Q: Which surface of this 2Fe-2S ferredoxin, a cyanobacterial electron-carrier protein, does the nanobody cover? Residues are numbered straight along each chain.
Target: MPEIEGDRTNSDPQPPCILVCQYQSCLRNGAAEVLEAFEAAAVPGITVQASGCQGQCSIGPTVRITPEEIWYCRVKPTDVQLIVEQHLQGGKPVDALLNPRIHVRFYY
Starting nanobody: EVQLVESGGGLVQPGGSLRLSCAASGRTSSIYTMAWFRQAPGQEREFVAGIILKGGTTLYADSVRGRFTNSRDNSKNTLYLQMNSLRAEDTAVYYCAAAPFGFQNLLRNSRYMDYWGQGTLVTVSS

Predicted structure:
């Protein structure tokens, strides 16, 4: 990676991040409320960010957890508490919300 | 703030057993993962065992699986590491660590741990 201006922490581990897509089709399906719900959960040690299109908007709202790289699709605000409790705190991704094109291995 | 205090280290012969304890105090409601790491002289710190407190899922390094067991006492906020069939290569300073998240694939990396104890020495020698 080319060096980024002024950033001297490129070798540090990346903090965990919840990326909530705010592209138009995700917004139409409630992504703003999903983002707000994650922000209100205030999970320690995990940042929450809006993102642009990540290529999965046709089955949005898309939520991506980095650096773990778990991709959720069709996320509703009512799903956020389950994601927080089961996955972010309990370590087990929510299978029913996994993007099936990205996480295809589980059914074999 | 969270404070972690290890105890139970000592000298033991190969094949012996020790039980390490890690007592957590302070704002322990913000902790979702606790883990043991170890460091031998001249070696990098390595993951030994971890537990995701919600649900009790345990993880082990391959080198200790079957010999070491995590357990905890919820009423005392204490994590235990039962170490059986000890070998000379288990000699190290053992550290307790904790994180405010439950991501299994991240807790093996010491850089994601927010809180650390000061360590307890385990020596395995004949």
């Amino acid at each position: 990676m080319p060096e980024i201006e002024g950033d001297r922490t490129n070798s540090d581990p990346q903090p965990p991040c919840i990326l909530v897509c705010q592209y138009q089709s995700c917004l139409r399906n409630g992504a703003a409320e999903v983002l707000e719900a994650f922000e209100a959960a205030a999970v320690p040690g995990i940042t929450v960010q809006a993102s642009g299109c990540q290529g999965q908007c046709s089955i949005g709202p898309t939520v991506r957890i980095t650096p773990e790289e778990i991709w959720y699709c069709r996320v509703k605000p009512t799903d956020v508490q389950l994601i927080v409790e089961q996955h972010l705190q309990g370590g087990k991704p929510v299978d029913a919300l996994l993007n099936p094109r990205i996480h295809v291995r589980f059914y074999y | 703030e969270v404070q972690l205090v290890e105890s139970g280290g000592g000298l033991v012969q190969p094949g012996g057993s020790l039980r390490l304890s890690c007592a957590a105090s302070g704002r322990t409601s913000s902790i979702y993962t606790m883990a043991w790491f170890r460091q031998a002289p001249g070696q990098e710190r390595e993951f030994v065992a971890g537990i995701i407190l919600k649900g009790g899922t345990t993880l082990y390094a391959d080198s200790v699986r079957g010999r070491f067991t995590n357990s905890r006492d919820n009423s005392k906020n204490t994590l235990y590491l039962q170490m059986n069939s000890l070998r000379a290569e288990d000699t190290a300073v053992y550290y307790c660590a904790a994180a405010p998240f439950g991501f299994q694939n991240l807790l093996r990396n010491s850089r994601y741990m927010d809180y650390w104890g000061q360590g307890t020495l385990v020596t395995v020698s004949s």

A: It covers a proline-rich loop (Pro13, Gln14, Pro16), a patch around Pro44, Gly45, Ile46 and Ile65, the Pro67-Glu68 turn, and the end of a helix from Glu85 to Gly90. Most binder contacts come from CDR3. Phe101 and Phe103 rest on Pro16 and Ile46, and Phe103 also reaches Ile65, His87 and Leu88. Tyr32 in CDR1 and Ile52 in CDR2 meet the helix end. Structures and effects here are all computed by a prediction model; nobody has measured binding.

Q: The first step combines three CDR3 swaps: G102S, L106G and R111Y. What happens?

A: The predicted effect is strongly negative, so the working design stays as it is. Gly102 pairs backbone to backbone with target Leu88, Leu106 covers Pro67, and Arg111 lies on Pro13. With the swaps, the model no longer places the binder reliably. L106G probably contributes by removing the nonpolar side chain over Pro67, but the three effects can't be separated.

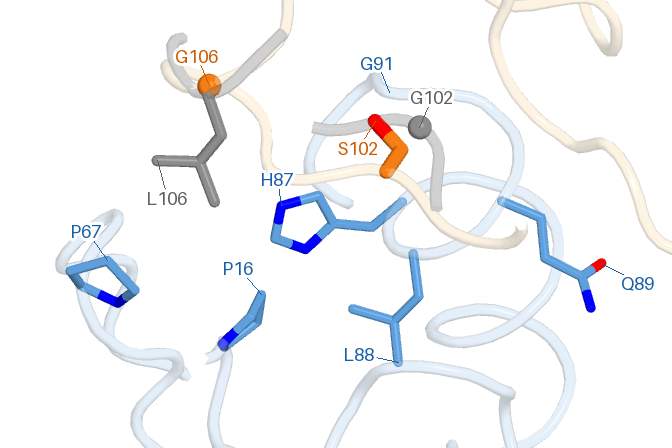
G102S and L106G, laid onto the earlier pose, near target Pro67, Leu88 and Gln89, with old side chains gray, new ones orange and target residues blue. Dashes in these pictures mark polar contacts in a single prediction; some don't hold up in repeat predictions, and the text doesn't count them.

Q: What about P100Q, F101W and F103L together?

A: This set scores far below the working design and is dropped. Pro100 touches Pro44, while the two phenylalanines fill the patch around Pro16 and Ile46. The modelled placement becomes unreliable. Leucine is smaller than phenylalanine, so F103L may leave part of that patch uncovered, though the step doesn't isolate it.

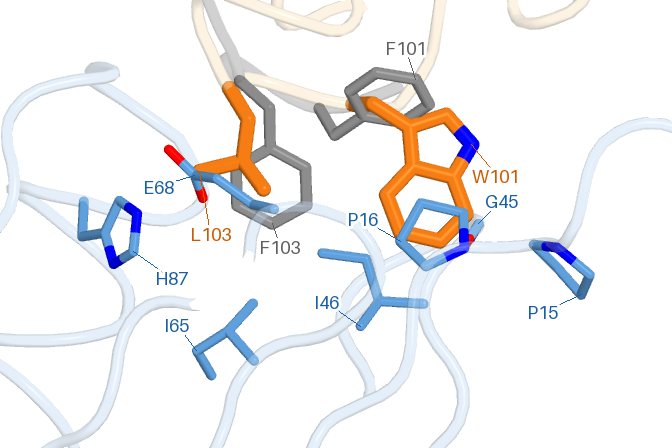
F103L and F101W, laid onto the earlier pose, near target Pro16, Ile46, Ile65 and His87.

Q: Next come I52L and K54I in CDR2, with F101Y in CDR3. How do they fare?

A: Predicted affinity falls sharply, and none of the three is kept. Ile52 rests on Gly90, Lys54 only grazes Glu85, Gln89 and Gly90, and Phe101 sits on Pro16 and Ile46. The variant has no dependable pose. K54I removes a positive charge near Glu85, a plausible but unproven cost.

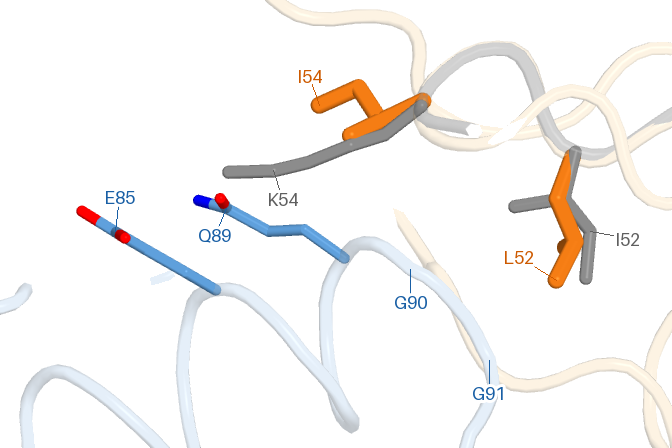
K54I and I52L, laid onto the earlier pose, near target Glu85, Gln89 and Gly90.

Q: Y112Q is a single swap. What does it do?

A: It is predicted to be very harmful, and Tyr112 stays. Tyr112 lies against Pro13 and Pro67, and its side chain hydrogen-bonds to the backbone of Gln14. Glutamine is polar but has no aromatic ring to lay on the prolines, which likely explains why the predicted complex loses its definition.

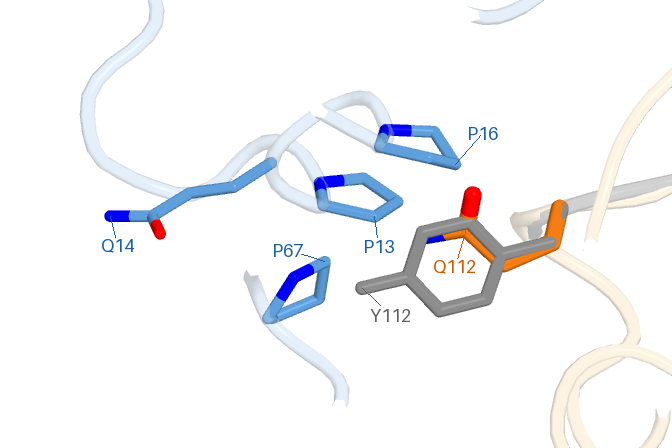
Y112Q, laid onto the earlier pose, near target Pro13, Gln14 and Pro67.

Q: F101Y now appears alone. Does adding just a hydroxyl matter?

A: Yes: the predicted effect is strongly negative, and Phe101 remains. It packs against Pro16 and Ile46, a largely nonpolar spot. The added hydroxyl may be poorly suited there, and the model gives no trustworthy placement for the tyrosine version.

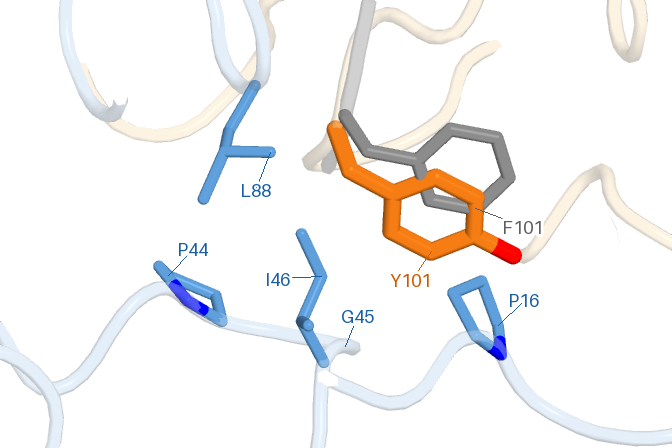
F101Y, laid onto the earlier pose, near target Pro16, Gly45 and Ile46.

Q: And Y32Q, K54R and F103I as a set?

A: It scores far below the working design, which carries on unchanged. Tyr32 both stacks against Gln89 and hydrogen-bonds to it; Phe103 spans Pro16, Ile46, Ile65, His87 and Leu88. Two of the swaps remove aromatic rings, a likely loss of contact surface. K54R keeps its positive charge, yet the combined variant has no clear pose.

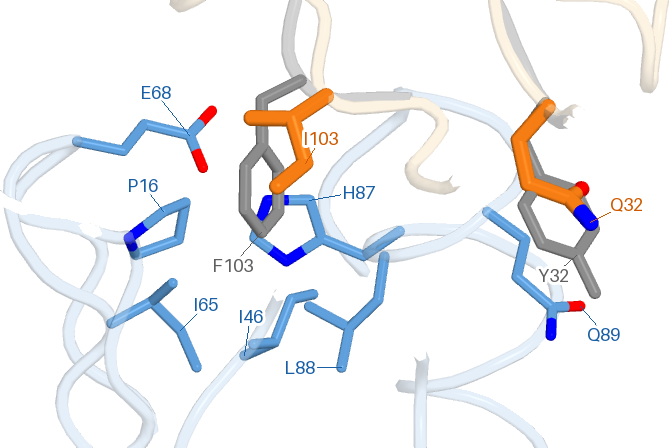
F103I and Y32Q, laid onto the earlier pose, near target Ile46, His87, Leu88 and Gln89.

Q: What does P100A do alone?

A: Predicted affinity drops steeply, so Pro100 is retained. Its contact is with Pro44. Alanine is smaller and offers less nonpolar surface, but one modest contact hardly accounts for so large a fall, or for the loss of a settled pose.

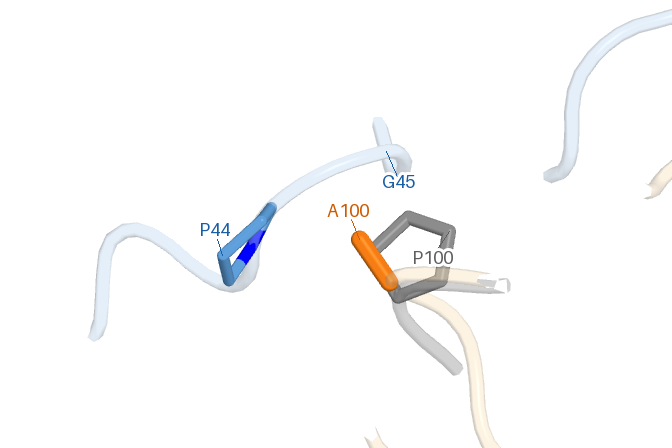
P100A, laid onto the earlier pose, near target Pro44 and Gly45.

Q: Y32N tests the CDR1 position alone. What is its effect?

A: It is predicted to be highly harmful and is not carried forward. Tyr32 meets Gln89 through both packing and a hydrogen bond. Asparagine can still hydrogen-bond, but it lacks the ring, so the lost aromatic surface is the likelier problem. The interface can't be modelled with confidence.

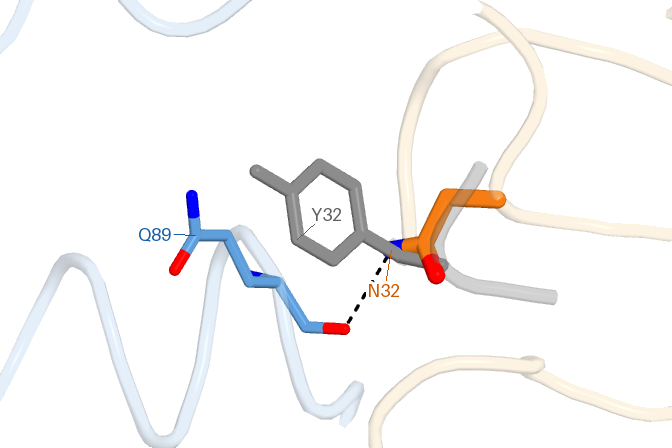
Y32N near target Gln89.

Q: Now I52Y, K54L and R111F are swapped together. What follows?

A: The set lands far below the working design, and all three original residues stay. Ile52 touches Gly90, Lys54 skims the helix end, and Arg111 lies on Pro13. K54L removes a positive charge near Glu85, which may hurt, but the model offers no firm pose to show which swap matters.

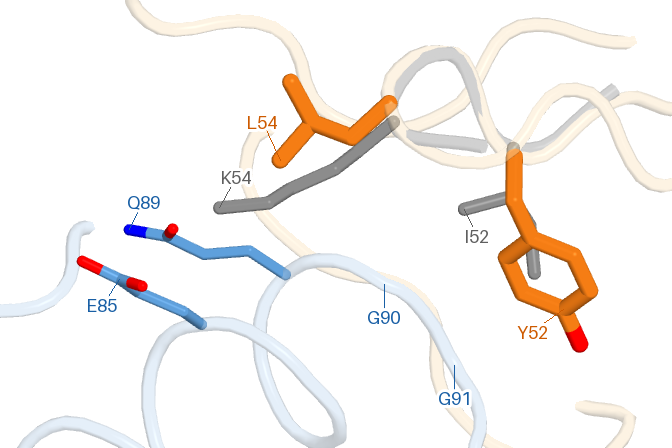
K54L and I52Y, laid onto the earlier pose, near target Glu85, Gln89 and Gly90.

Q: How does the trio Y32R, F101G and F103G score?

A: The predicted effect is strongly negative, and the trio is rejected. It takes the rings off Gln89 and off the patch formed by Pro16, Ile46, Ile65, His87 and Leu88. Glycine has no side chain to fill that space, a probable reason the binder loses its predicted footing.

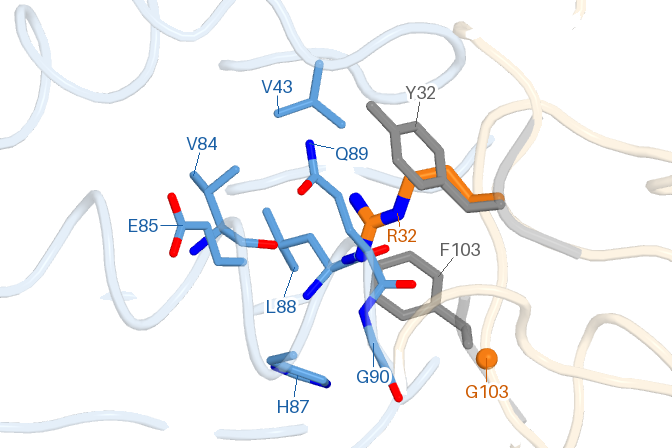
F103G and Y32R, laid onto the earlier pose, near target His87, Leu88 and Gln89.

Q: Is Y32R tolerated without the glycines?

A: No, predicted affinity still falls heavily, and Tyr32 is kept. Arginine is long and charged, but it doesn't replace the aromatic face that meets Gln89. That fits the result for Y32N, and again the pose is uncertain.

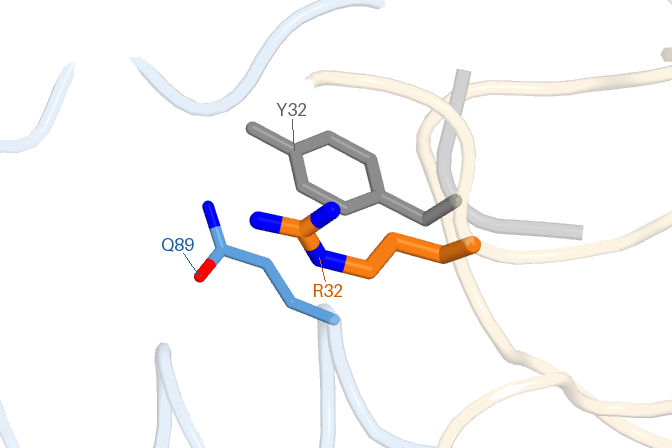
Y32R near target Gln89.

Q: What if Y32Q and F103I are joined by Y112S?

A: This combination is predicted to be very damaging, so the working design holds. Three aromatic residues go at once, from Gln89, from the Ile46 patch and from Pro13. Serine is much smaller than tyrosine, so the proline loop probably loses cover too. No reliable interface remains to compare.

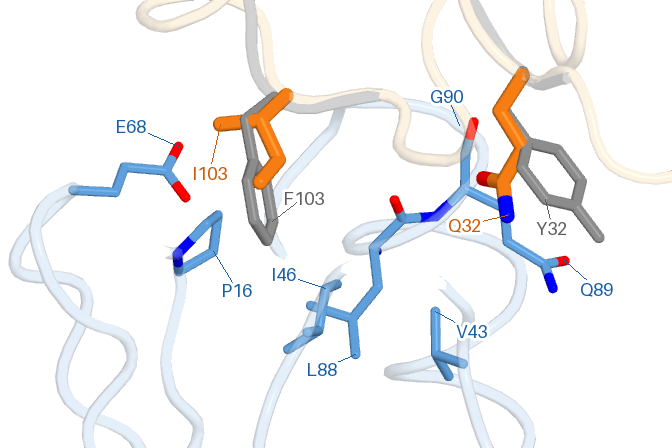
F103I and Y32Q, laid onto the earlier pose, near target Pro16, Ile46, Leu88 and Gln89.

Q: The next step has G102A, F103L and D114A. Where does it land?

A: It scores far above the working design, and all three swaps are carried forward. Ala102 keeps the backbone pairing with Leu88, adds one with Gly91, and packs on Gln89 and Gly90. Leu103 holds Pro16 and Leu88 and gains Glu68, but gives up Ile46, Ile65 and His87. Phe101 also reaches Gly45. Alanine's small methyl may add contact without crowding. Residue 114 has no steady target contact before or after, and the gain can't be assigned to one swap.

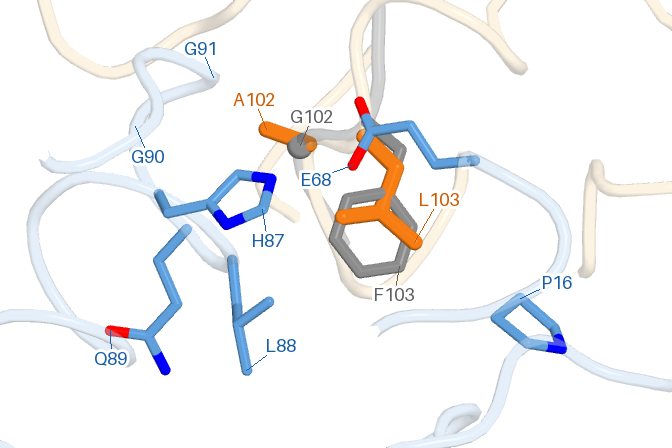
F103L and G102A near target Pro16, Glu68, Leu88 and Gly91.

Q: On that new working design, what do Y32H, F101W and M113Y do?

A: Together they are predicted to be harmless: the score is about level, so they aren't adopted. His32 stays on Gln89 and its side chain hydrogen-bonds to that residue's backbone. Trp101 keeps Pro16 and Ile46 but leaves Gly45. Both replacements are still aromatic, which may be why they are tolerated. Residue 113 makes no steady contact. New hydrogen bonds from Gln104 and Asn105 to Glu68 bring no overall predicted gain.

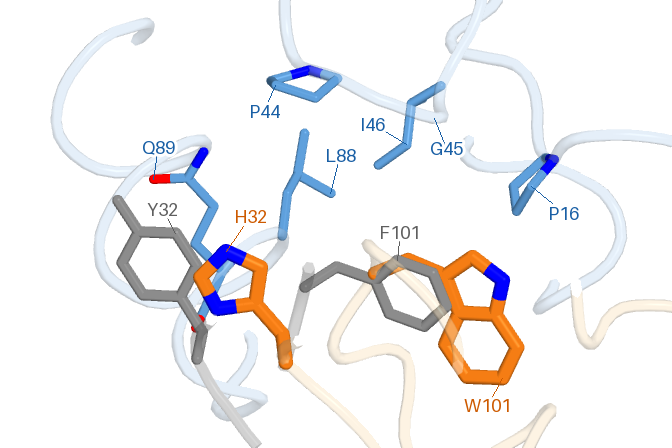
F101W and Y32H near target Pro16, Ile46 and Gln89.

Q: Then Y32N, F101Y and L103M are tried together. Are they accepted?

A: No, the predicted effect is strongly negative. Most packing survives: Asn32 still touches Gln89, Tyr101 keeps Pro16, Gly45 and Ile46, and Met103 even adds Ile46. What disappears is residue 32's hydrogen bond to Gln89. The remaining contacts don't explain so large a drop, though Y32N and F101Y were each predicted to be harmful alone in the starting design.

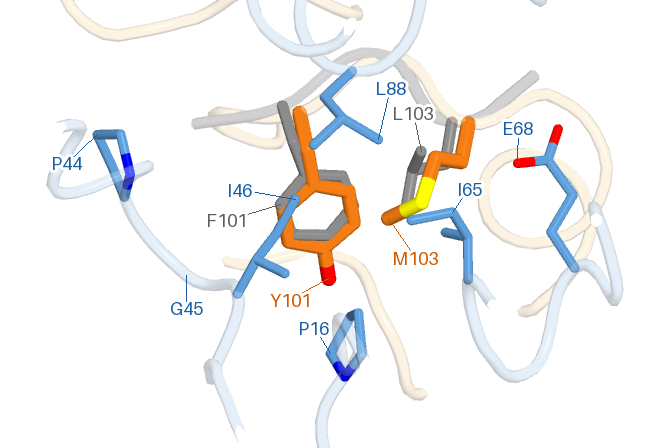
L103M and F101Y near target Pro16, Gly45, Ile46 and Leu88.

Q: What does the set P100Q, F101W and N105S give?

A: Predicted affinity rises, and all three become part of the working design. Gln100 still covers Pro44, and Trp101 rests on Gly45 and Ile46, though it loosens from Pro16. Ser105 hydrogen-bonds to Glu68, where Asn105 only packed; a small polar side chain plausibly suits that charged residue. Tyr112 regains its hydrogen bond to the Gln14 backbone, while Ala102 loses its pairing with Gly91. Credit belongs to the set.

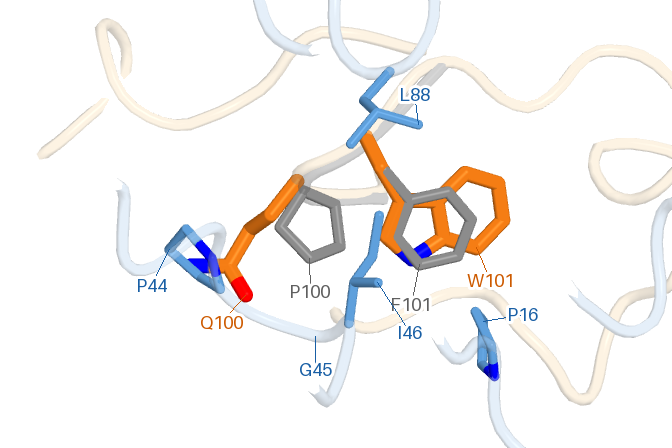
F101W and P100Q near target Pro16, Pro44, Gly45 and Ile46.

Q: A99L changes a residue with no steady target contact. Can it matter?

A: It is predicted to be helpful, and it is kept. Leu99 doesn't touch the target either, but Leu103 now reaches Ile65 and His87. The larger nonpolar side chain may support CDR3 from within the binder, though the contacts show this only indirectly.

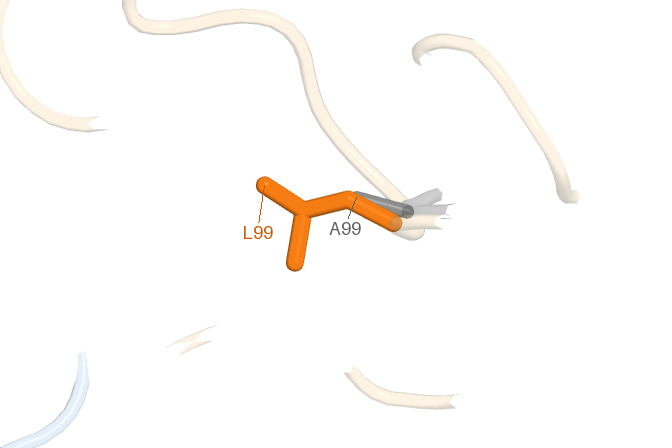
A99L, with no target residue close enough to be drawn.

Q: How do W101L, A102M and L106N affect this version?

A: They push it far below the working design, and none is adopted. Trp101 covers Pro16, Gly45 and Ile46; Ala102 pairs with Leu88 and sits on Gln89 and Gly90; Leu106 covers Pro67. L106N puts a polar group against that proline, a likely mismatch, but the collapse of the modelled pose can't be pinned on it alone.

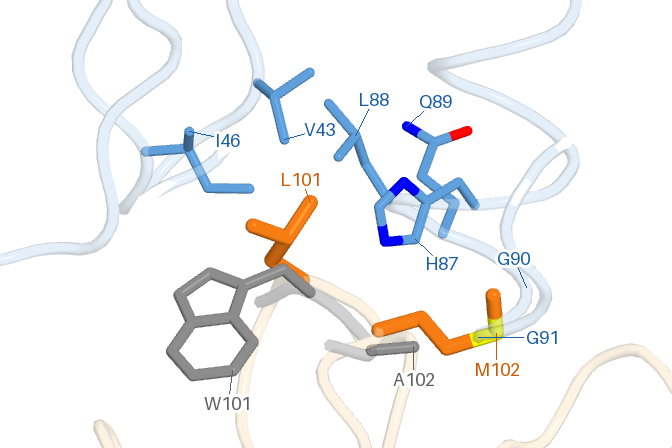
W101L and A102M, laid onto the earlier pose, near target Ile46, Leu88, Gln89 and Gly90.

Q: And Y32F, L106F and Y112L?

A: Predicted affinity falls sharply, so these are left out. Phe32 stays on Gln89, and Phe106 adds Glu68 to Pro67. Leu112 keeps Pro13 but loses Pro16, and Leu103 lets go of Ile65 and Glu68. Gln104 and Asn109 gain contacts with Gly91 and Pro13 that don't compensate. Losing Tyr112's ring may weaken the hold on the prolines, but the step doesn't isolate it.

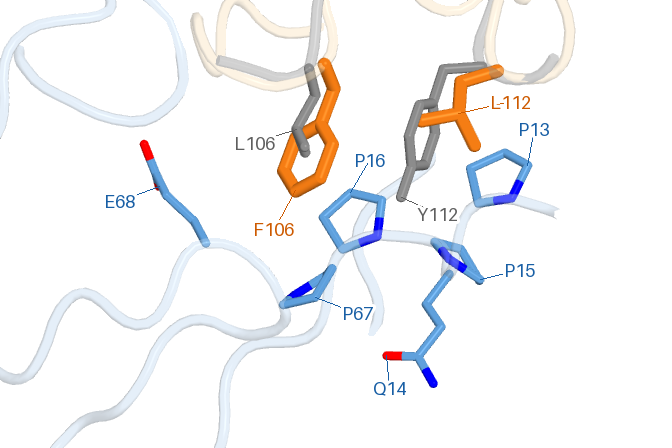
Y112L and L106F, with the old binder laid onto the new pose, near target Pro13, Pro16, Pro67 and Glu68.

Q: Which design stands best overall?

A: The version with A99L, P100Q, F101W, G102A, F103L, N105S and D114A, which is predicted to be far better than the start.
Best design: EVQLVESGGGLVQPGGSLRLSCAASGRTSSIYTMAWFRQAPGQEREFVAGIILKGGTTLYADSVRGRFTNSRDNSKNTLYLQMNSLRAEDTAVYYCAALQWALQSLLRNSRYMAYWGQGTLVTVSS

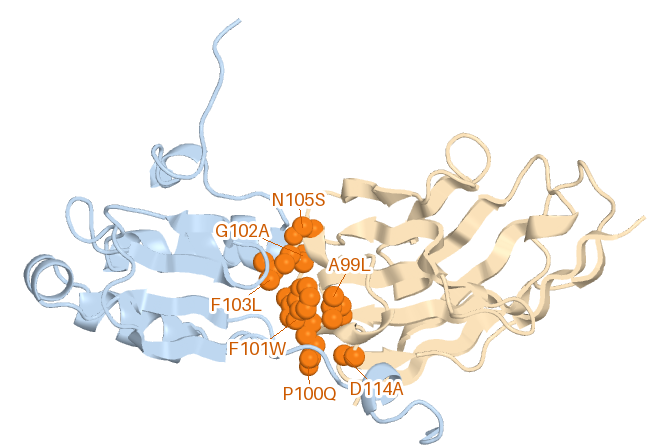
The whole final complex, target pale blue and binder pale orange, with the side chains that differ from the start as orange spheres.

Q: What does this target want from a binder?

A: The predictions favor an aromatic residue at 32 against Gln89: asparagine and arginine each fail alone, while histidine is tolerated in a set. At 112, tyrosine suits the prolines; glutamine fails alone. Position 101 calls for a broad nonpolar ring over Gly45 and Ile46. Tryptophan appears in the best design, whereas tyrosine is predicted to be harmful there.

Position 102 should stay small beside Leu88, with alanine the best-supported choice. Leucine at 103 works in the later designs, but F103L also appeared in a failed set, so its value depends on its surroundings. The same caution applies to glutamine at 100, though alanine there fails alone. Serine at 105 offers a hydrogen bond to Glu68, and leucine at 99 helps without touching the target.

Keep Leu106 over Pro67, Ile52 on Gly90, and the positive charges of Lys54 and Arg111, which in the final model hydrogen-bond to the backbones of Glu85 and Ser11. Every set that changed any of these four scored far worse, but none was tested alone, so that advice is more tentative.